# Fitting an antibody to a DUF1488 protein

How does an antibody cover exposed aromatic rings while satisfying the charged side chains and backbone groups between them? That is the problem posed by a patch of strands and loops on a DUF1488 domain-containing protein from Hyphomicrobiales. All structures and binding effects described here are computed, not measured in a laboratory.

Target: MSLNFPNQSRSYNASHDCVCFWGHESQFEVAFQIGSDALKRLNSTVPDDEEALLRVFDGNRVQIQKVAARAHAQKPDGFHRLSATDFG

Starting antibody Fv: VH: EVQLVQSGAEVKKPGSSVKVSCKASGGNIRYFQISWVRQAPGQGLEWMGGIFLSRDFINYAQKFQGRVTITADESTSTAYMELSSLRSEDTAVYYCARSDARIFFMLDSWGQGTLVTVSS VL: NFMLTQPHSVSESPGKTVTISCTRSSGNIGDHFVYWYQQRPGSAPTTVIYRNDKRPSGVPDRFSGSIDSSSNSASLTISGLKTEDEADYYCQSFDISTFSHVFGGGTKLTVL

The two are predicted to dock like this:
């Protein structure tokens, strides 16, 4: 069973400086945070504001989801934070 | 099966602090999230915050930011919630609860609750 | 960020059916999971429904859950009511935007 992202819901979280999203794999529910450092790795000129970070997320969703699935496969539990080092 | 056992009831004066413990057995507290949820008399459940040690993650509800501190000690498998600057409206039963290992958004194991009474 | 709204109380006779609603204030309820907890007086909550409509082991099949996207609400239905079902019931969802658990206000079920 592979990790699925059944919808496009995502949200900016200022206190953790990230974009939050979620997926599931059969019986698992998995929460993800992608840090602004990782979003800046994907677009090095992105401003530190909610709208800009969400645009980078939306434009790189396929790559972000692929990295999220890899992180979950390495340690399958309910929460992962993705950082710049996960985008290689 | 993970079981959560909390410290006993406390009576506190306004302006003081309380620290409630939550000991987990049947699992390693490092590998699951512990949340704190309170319930004032006759009122509903209110999430206060949580800790997930293996993810180096602590989160607080905005209402409690600045007054609540959540910690955990892996060696004793115990989580703690400390609430400072207590007021009478902080009188409540305080629960710890675990996020399920597979169904993360579900709180699947609850402690017995700790009554904290704040009165002069 | 959202709120979950439940009726304050419901009552029904033994053997009958009751439905408790849980309405989401913003966002599409169909994009999220809803969880239901039973809390008997003096006791900690226990899960009766998870992921909208699934029962944990040991929960009777007379407990069921559903989602209605048109009213942006979830429902807990208890058929064949028994006096032991008298309790408070809470719906809950996870708020991904604040990374936190959001509870409904709770519904007191009285079985007369």
């Amino acid at each position: 069973m592979s990790l699925n992202f059944p919808n496009q819901s995502r949200s900016y979280n200022a206190s953790h400086d990230c974009v939050c999203f979620w997926g599931h794999e059969s019986q698992f529910e998995v929460a993800f945070q992608i840090g602004s450092d990782a979003l800046k790795r994907l677009n090095s000129t992105v401003p530190d504001d909610e709208e800009a970070l969400l645009r980078v997320f939306d434009g790189n969703r396929v790559q972000i989801q692929k990295v999220a699935a890899r992180a979950h496969a390495q340690k399958p539990d309910g929460f992962h934070r993705l950082s710049a080092t996960d985008f290689g | 099966e993970v079981q959560l056992v909390q410290s006993g009831a406390e009576v506190k004066k306004p302006g003081s602090s309380v620290k409630v413990s939550c000991k987990a057995s049947g699992g390693n507290i490092r590998y699951f999230q512990i949340s704190w949820v309170r319930q004032a008399p006759g009122q509903g459940l209110e999430w206060m915050g949580g800790i997930f040690l293996s993810r180096d993650f602590i989160n607080y509800a905005q209402k409690f930011q600045g007054r609540v501190t959540i910690t955990a000690d892996e060696s004793t498998s115990t989580a703690y919630m400390e609430l400072s600057s207590l007021r009478s409206e902080d009188t409540a039963v305080y629960y710890c609860a675990r996020s399920d290992a597979r169904i993360f958004f579900m709180l699947d194991s609850w402690g017995q609750g700790t009554l904290v009474t704040v009165s002069s | 960020n959202f709120m979950l709204t439940q009726p304050h109380s419901v009552s029904e006779s033994p053997g009958k059916t009751v439905t408790i609603s849980c309405t989401r204030s913003s966002g599409n309820i169909g994009d999220h999971f809803v969880y239901w907890y039973q809390q008997r007086p003096g006791s900690a909550p226990t899960t009766v429904i998870y992921r909208n409509d699934k029962r944990p082991s040991g929960v009777p099949d007379r407990f069921s859950g559903s989602i209605d996207s048109s009213s942006n609400s979830a429902s807990l239905t208890i058929s064949g009511l028994k006096t032991e079902d008298e309790a408070d019931y809470y719906c809950q969802s996870f708020d991904i935007s604040t990374f936190s658990h959001v509870f409904g206000g709770g519904t007191k079920l009285t079985v007369l």

Antibody residues carry HC (heavy chain) or LC (light chain) and are numbered sequentially along each chain; unprefixed residues are the target's. Each mutant is built on, and compared with, the incumbent, the best design so far.

## LC I96V

LC I96, in CDR-L3, rests on the strand residues C20 and F21. Predicted affinity is higher with valine, and this mutant becomes the incumbent. Although smaller, valine keeps both contacts and adds W22, perhaps because the loop settles differently.

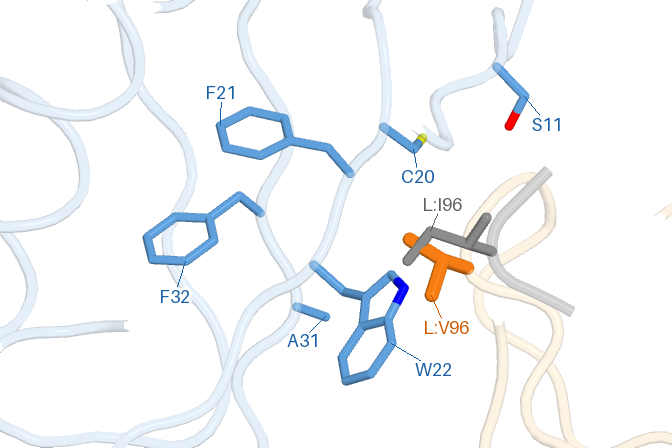
LC I96V near C20, F21 and W22, with the old side chain gray, the new one orange and target residues blue. These views use one predicted model apiece and draw its polar contacts as dashes; a bond that most other predictions lack is treated as absent in the text.

## HC R102K

In CDR-H3, HC R102 lies against F28 and forms a backbone hydrogen bond with E29. The calculation disfavors lysine. It only grazes F28 and loses the bond, suggesting that positive charge alone is insufficient.

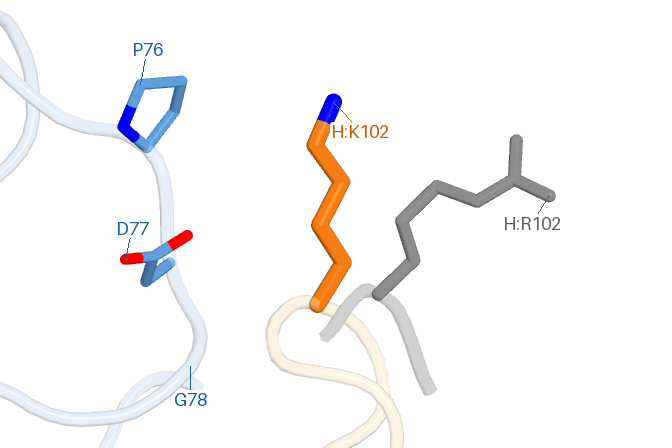
HC R102K near P76, D77 and G78, with the old binder laid onto the new pose.

## LC F33M + LC F94L

LC F33, in CDR-L1, covers W22 and E29, while LC F94 brushes A31. The pair is predicted to be severely damaging. No reliable pose emerges, so contacts cannot explain the loss.

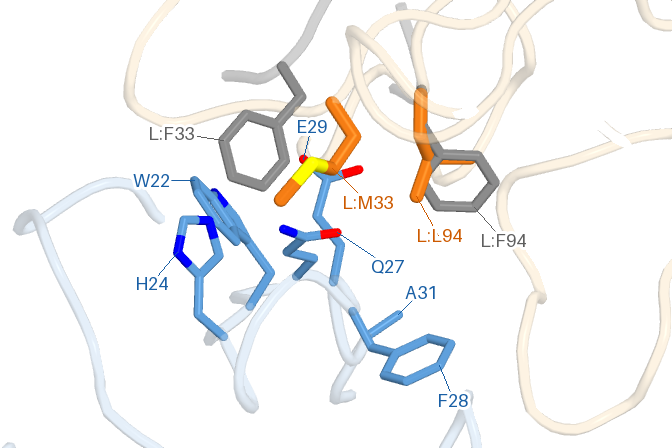
LC F33M + LC F94L near W22, E29 and A31.

## HC R55E

HC R55, in CDR-H2, forms a salt bridge with D77 and hydrogen bonds to H80 and the K75 and F79 backbones, but sits near K75's positive charge. Glutamate lowers predicted affinity. It pairs with K75, which probably cannot offset the lost bonds and repulsion from D77.

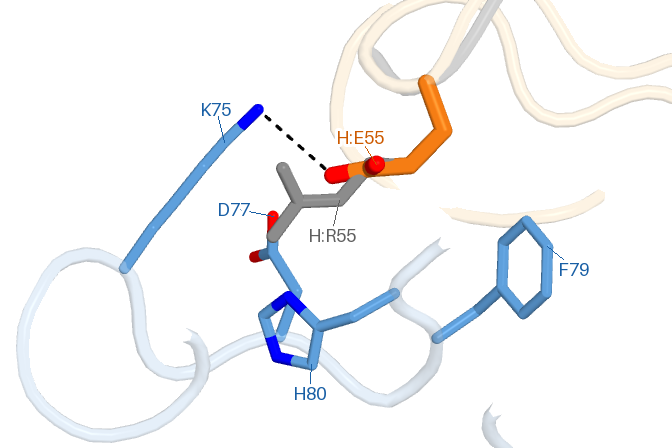
HC R55E among K75, D77, F79 and H80.

## HC A101S + HC I103R

HC A101 skims F28 and G78, and HC I103 leans on E29. The replacements are predicted to be tolerated, with no clear gain, so the incumbent stays. Serine's backbone bonds to G78 and arginine meets F28, possibly balancing the loss of CDR-H3 hydrogen bonds to E29.

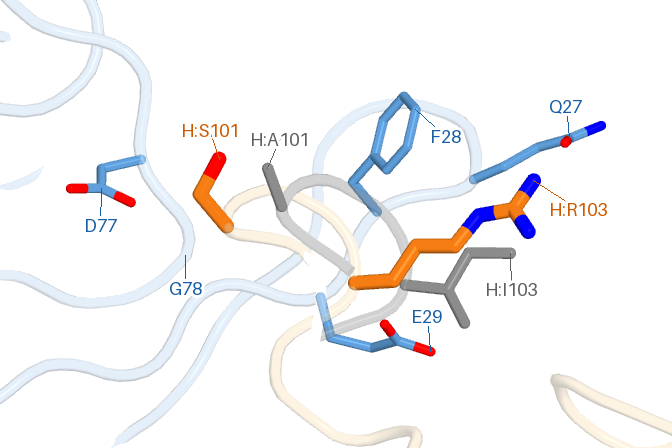
HC A101S + HC I103R near F28, E29 and G78.

## HC R102S + LC D31Y

HC R102 engages F28 and E29; LC D31 touches N7 and bonds to it through its own backbone. This mutant is disfavored by the calculation. Both new residues keep those contacts, leaving the cause unclear, though HC R55 loses its bond to H80.

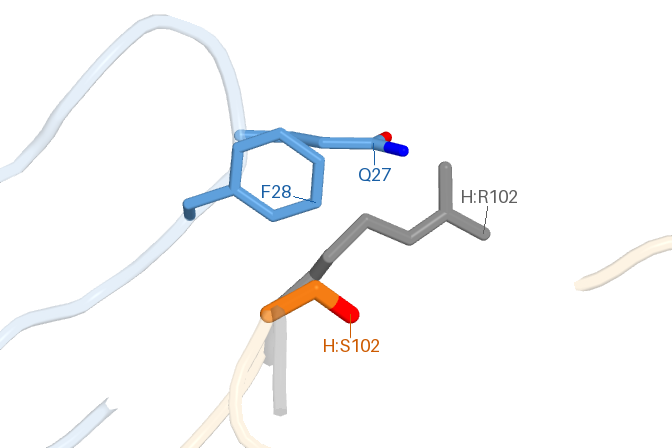
HC R102S beside Q27 and F28.

## HC F52I

HC F52 sits against D77 and F79. Isoleucine is predicted to be damaging. It retains only F79, and the bond between HC R102 and E29 disappears, so the ring may help seat neighboring loops.

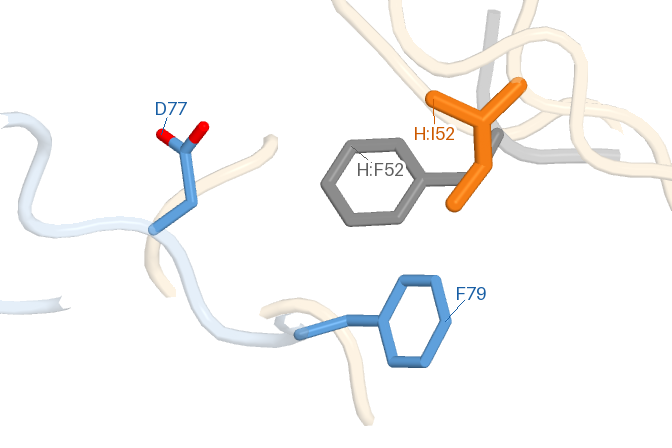
HC F52I beside D77 and F79.

## HC R55F + HC I103N

HC R55 makes its polar network around D77, while HC I103 contacts E29. Predicted affinity falls. Phenylalanine keeps only the packing against F79, and asparagine finds no lasting partner. Either the missing salt bridge or the lost E29 contact could be responsible.

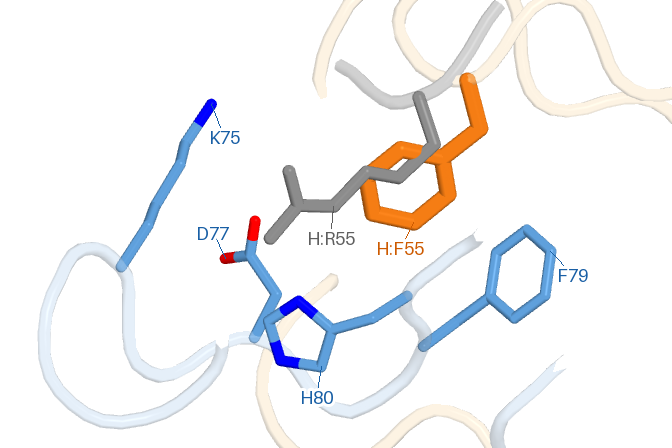
HC R55F among K75, D77, F79 and H80.

## HC I103K + LC S97I

HC I103 touches E29, and the LC S97 backbone bonds to N13. The calculation disfavors the combination. Isoleucine keeps that bond and adds S11, while lysine moves to F28. Losses elsewhere, including HC F52's packing and HC R102's bond to E29, may outweigh the additions.

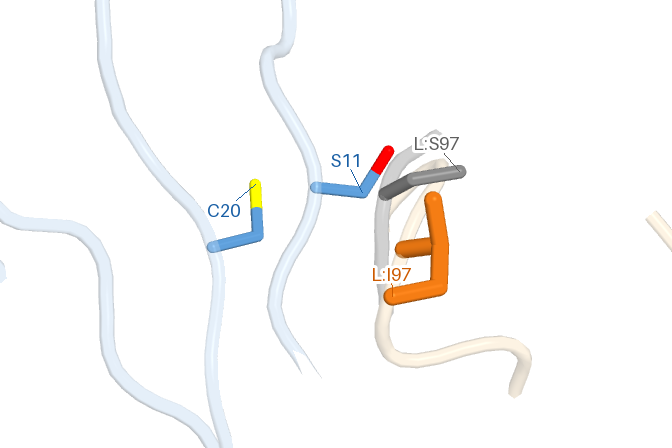
LC S97I near S11 and C20.

## HC R102F

An aromatic ring replaces HC R102, the arginine beside F28 and E29. Predicted affinity is lower. Both the packing and the backbone bond survive, so the contacts offer no explanation.

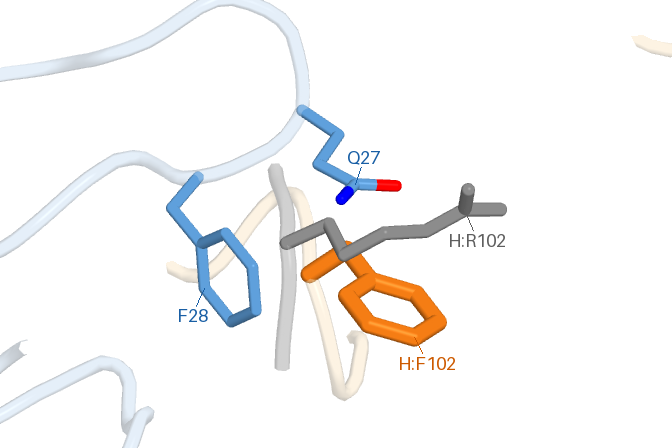
HC R102F beside Q27 and F28.

## HC R55K + LC N28S

HC R55 pairs with D77 close to K75; LC N28 has no persistent target contact. The calculation strongly favors this mutant, making it the incumbent.

Lysine keeps the D77 salt bridge and the bond to F79's backbone without crowding K75, while serine still has no steady partner. Reduced repulsion is a plausible reason, although neither replacement is tested alone.

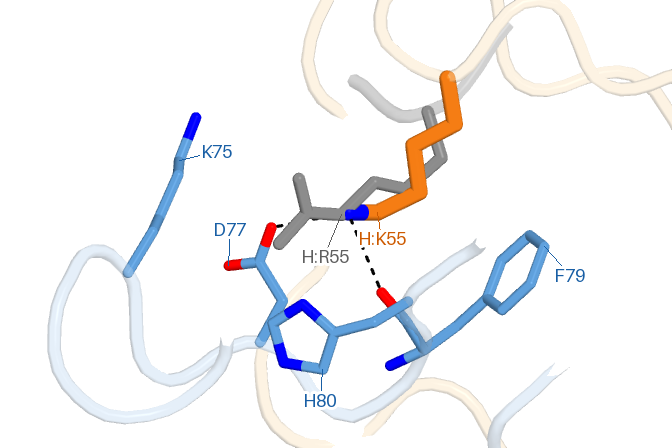
HC R55K among K75, D77, F79 and H80.

## HC Y31D + LC V96L

HC Y31, in CDR-H1, just reaches K75, and LC V96 contacts C20, F21 and W22. Together the replacements are predicted to be advantageous, and both carry forward.

Leucine extends that patch to S9 and R10; aspartate makes no stable contact. The pose shifts, restoring HC F52 against F79 and HC R102's bond to E29, both lost in the previous step. Leucine's reach may help, but its share cannot be separated from aspartate's.

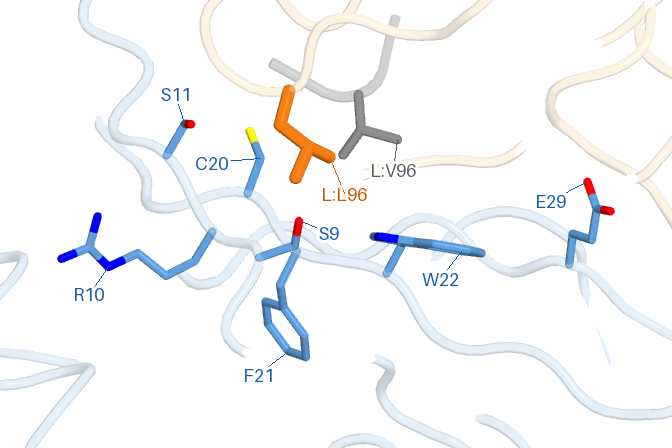
LC V96L against S9, R10, C20, F21 and W22.

## LC F33Y + LC L96V

LC F33 now meets W22, H24 and E29, and LC L96 spans its enlarged patch. Predicted affinity drops sharply. Tyrosine holds only E29, and valine gives up S9 and R10. The added hydroxyl may fit poorly beside the target's rings, compounding the shorter reach.

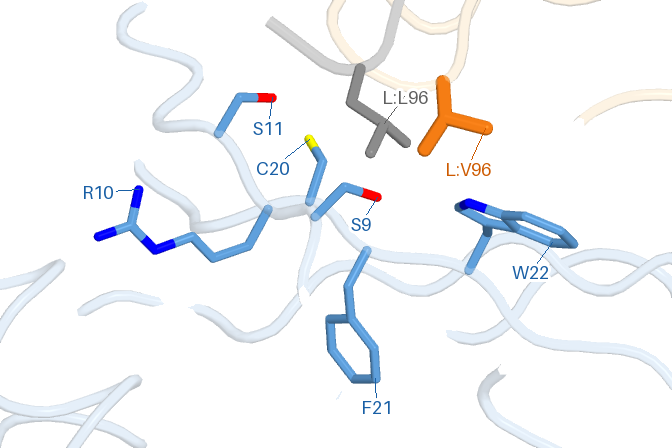
LC L96V near S9, R10, C20, F21 and W22.

## HC I103E + HC F104L

HC I103 contacts F28 and E29; HC F104 lies across A31, G78 and F79 and pairs with E29's backbone. This mutant is predicted to be damaging. Glutamate hardly reaches F28, and leucine loses A31 and the bond. Both an acid near E29 and the missing ring could contribute.

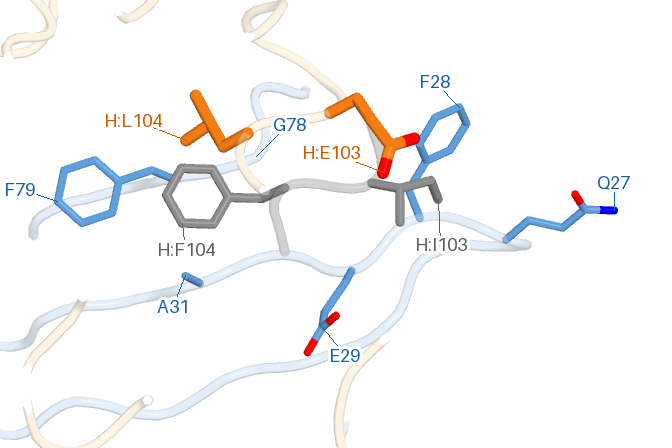
HC I103E + HC F104L near F28, E29, A31 and F79.

## HC F104L + LC H32Q

HC F104 links E29 and A31 to G78 and F79, while LC H32 rests on W22. The calculation heavily disfavors the pair. Leucine loses F79 and the E29 bond. Glutamine keeps W22, but LC L96 lets go of it, suggesting poorer packing around both target rings.

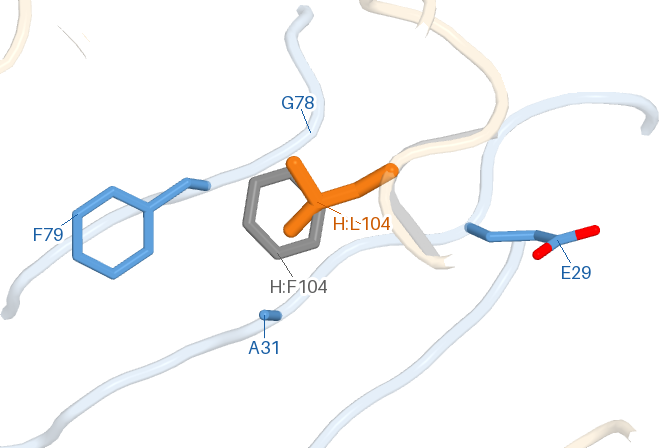
HC F104L near E29, A31, G78 and F79.

## HC F104L + LC L96V

These replacements shrink HC F104, over A31, G78 and F79, and LC L96, over the patch around F21. Predicted affinity declines. In a shifted pose, leucine loses A31 and the E29 bond, and valine retains only F21 and W22. The smaller side chains seem unable to span their patches.

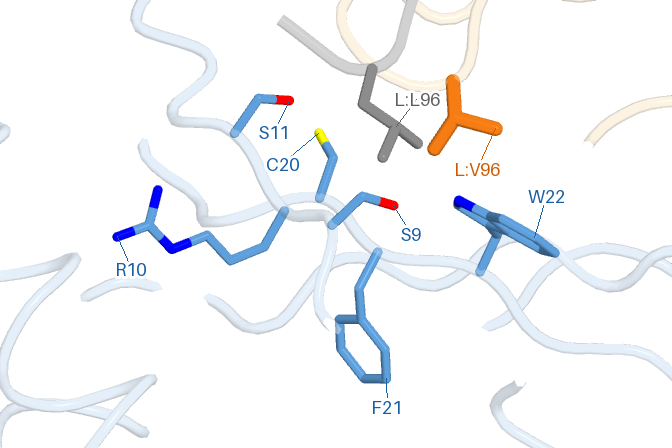
LC L96V beside S9, R10, C20, F21 and W22.

## HC I103Y

HC I103 nestles against F28 and E29. Tyrosine is disfavored by the calculation. It trades F28 for Q27, and LC L96 loses W22, so the bulky ring may disturb the wider fit.

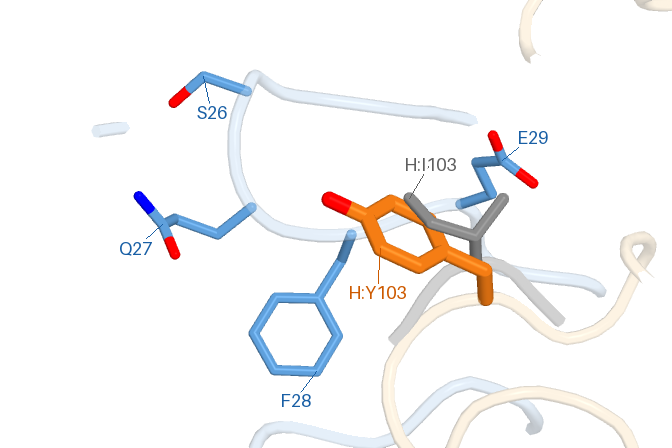
HC I103Y near Q27, F28 and E29.

## HC F105P + LC L96Y

HC F105 covers W22, E29, V30 and A31, and LC L96's patch also includes W22. The predicted damage is large. The pose shifts, proline has no steady contact, and tyrosine occupies much of the vacated surface, hydrogen-bonding to E29. That probably cannot repay abandoning S9, R10, C20 and F21 and loosening CDR-H3.

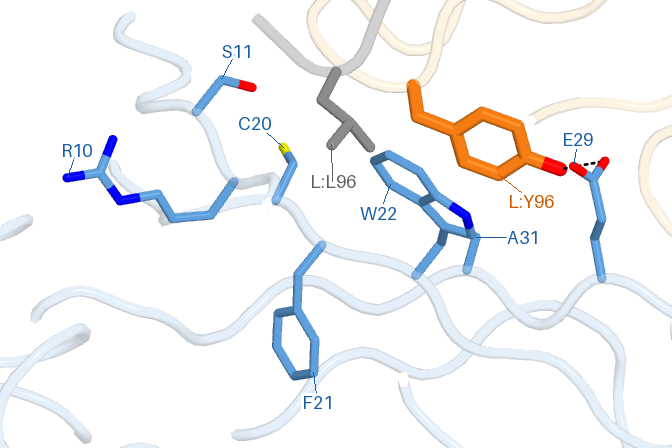
LC L96Y near C20, F21, W22, E29 and A31.

## The resulting design

The overall best carries HC Y31D + HC R55K + LC N28S + LC I96L relative to the start. Its predicted affinity is far higher, and its interface is modelled with confidence.

Final sequence: VH: EVQLVQSGAEVKKPGSSVKVSCKASGGNIRDFQISWVRQAPGQGLEWMGGIFLSKDFINYAQKFQGRVTITADESTSTAYMELSSLRSEDTAVYYCARSDARIFFMLDSWGQGTLVTVSS VL: NFMLTQPHSVSESPGKTVTISCTRSSGSIGDHFVYWYQQRPGSAPTTVIYRNDKRPSGVPDRFSGSIDSSSNSASLTISGLKTEDEADYYCQSFDLSTFSHVFGGGTKLTVL

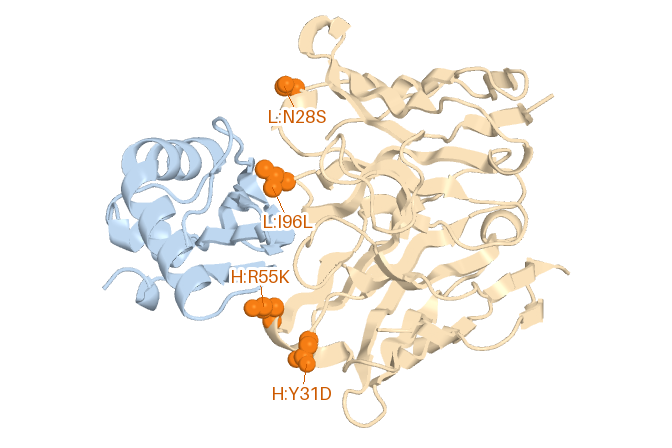
The final complex, with the target pale blue, the antibody pale orange and side chains that differ from the start as orange spheres.

## What this target wants

The predictions favor broad hydrophobic coverage of the strands: phenylalanine at HC 104 over A31 and F79, phenylalanines at HC 105 and LC 33 around W22, and leucine at LC 96 reaching toward S9 and R10. Most of that evidence comes from paired replacements. Single replacements support keeping HC F52, HC R102 and HC I103.

Polar contacts complete the modelled fit. E29 pairs with the CDR-H3 backbone and also meets LC Y35 and LC R51, neither of which is varied. At HC 55, the favored design uses lysine to reach D77 while staying clear of K75.

The predictions argue against an acid at HC 55, against shrinking the central aromatic side chains, and against assuming that conservative replacements are safe: arginine to lysine is part of a large predicted gain at HC 55, yet is disfavored at HC 102.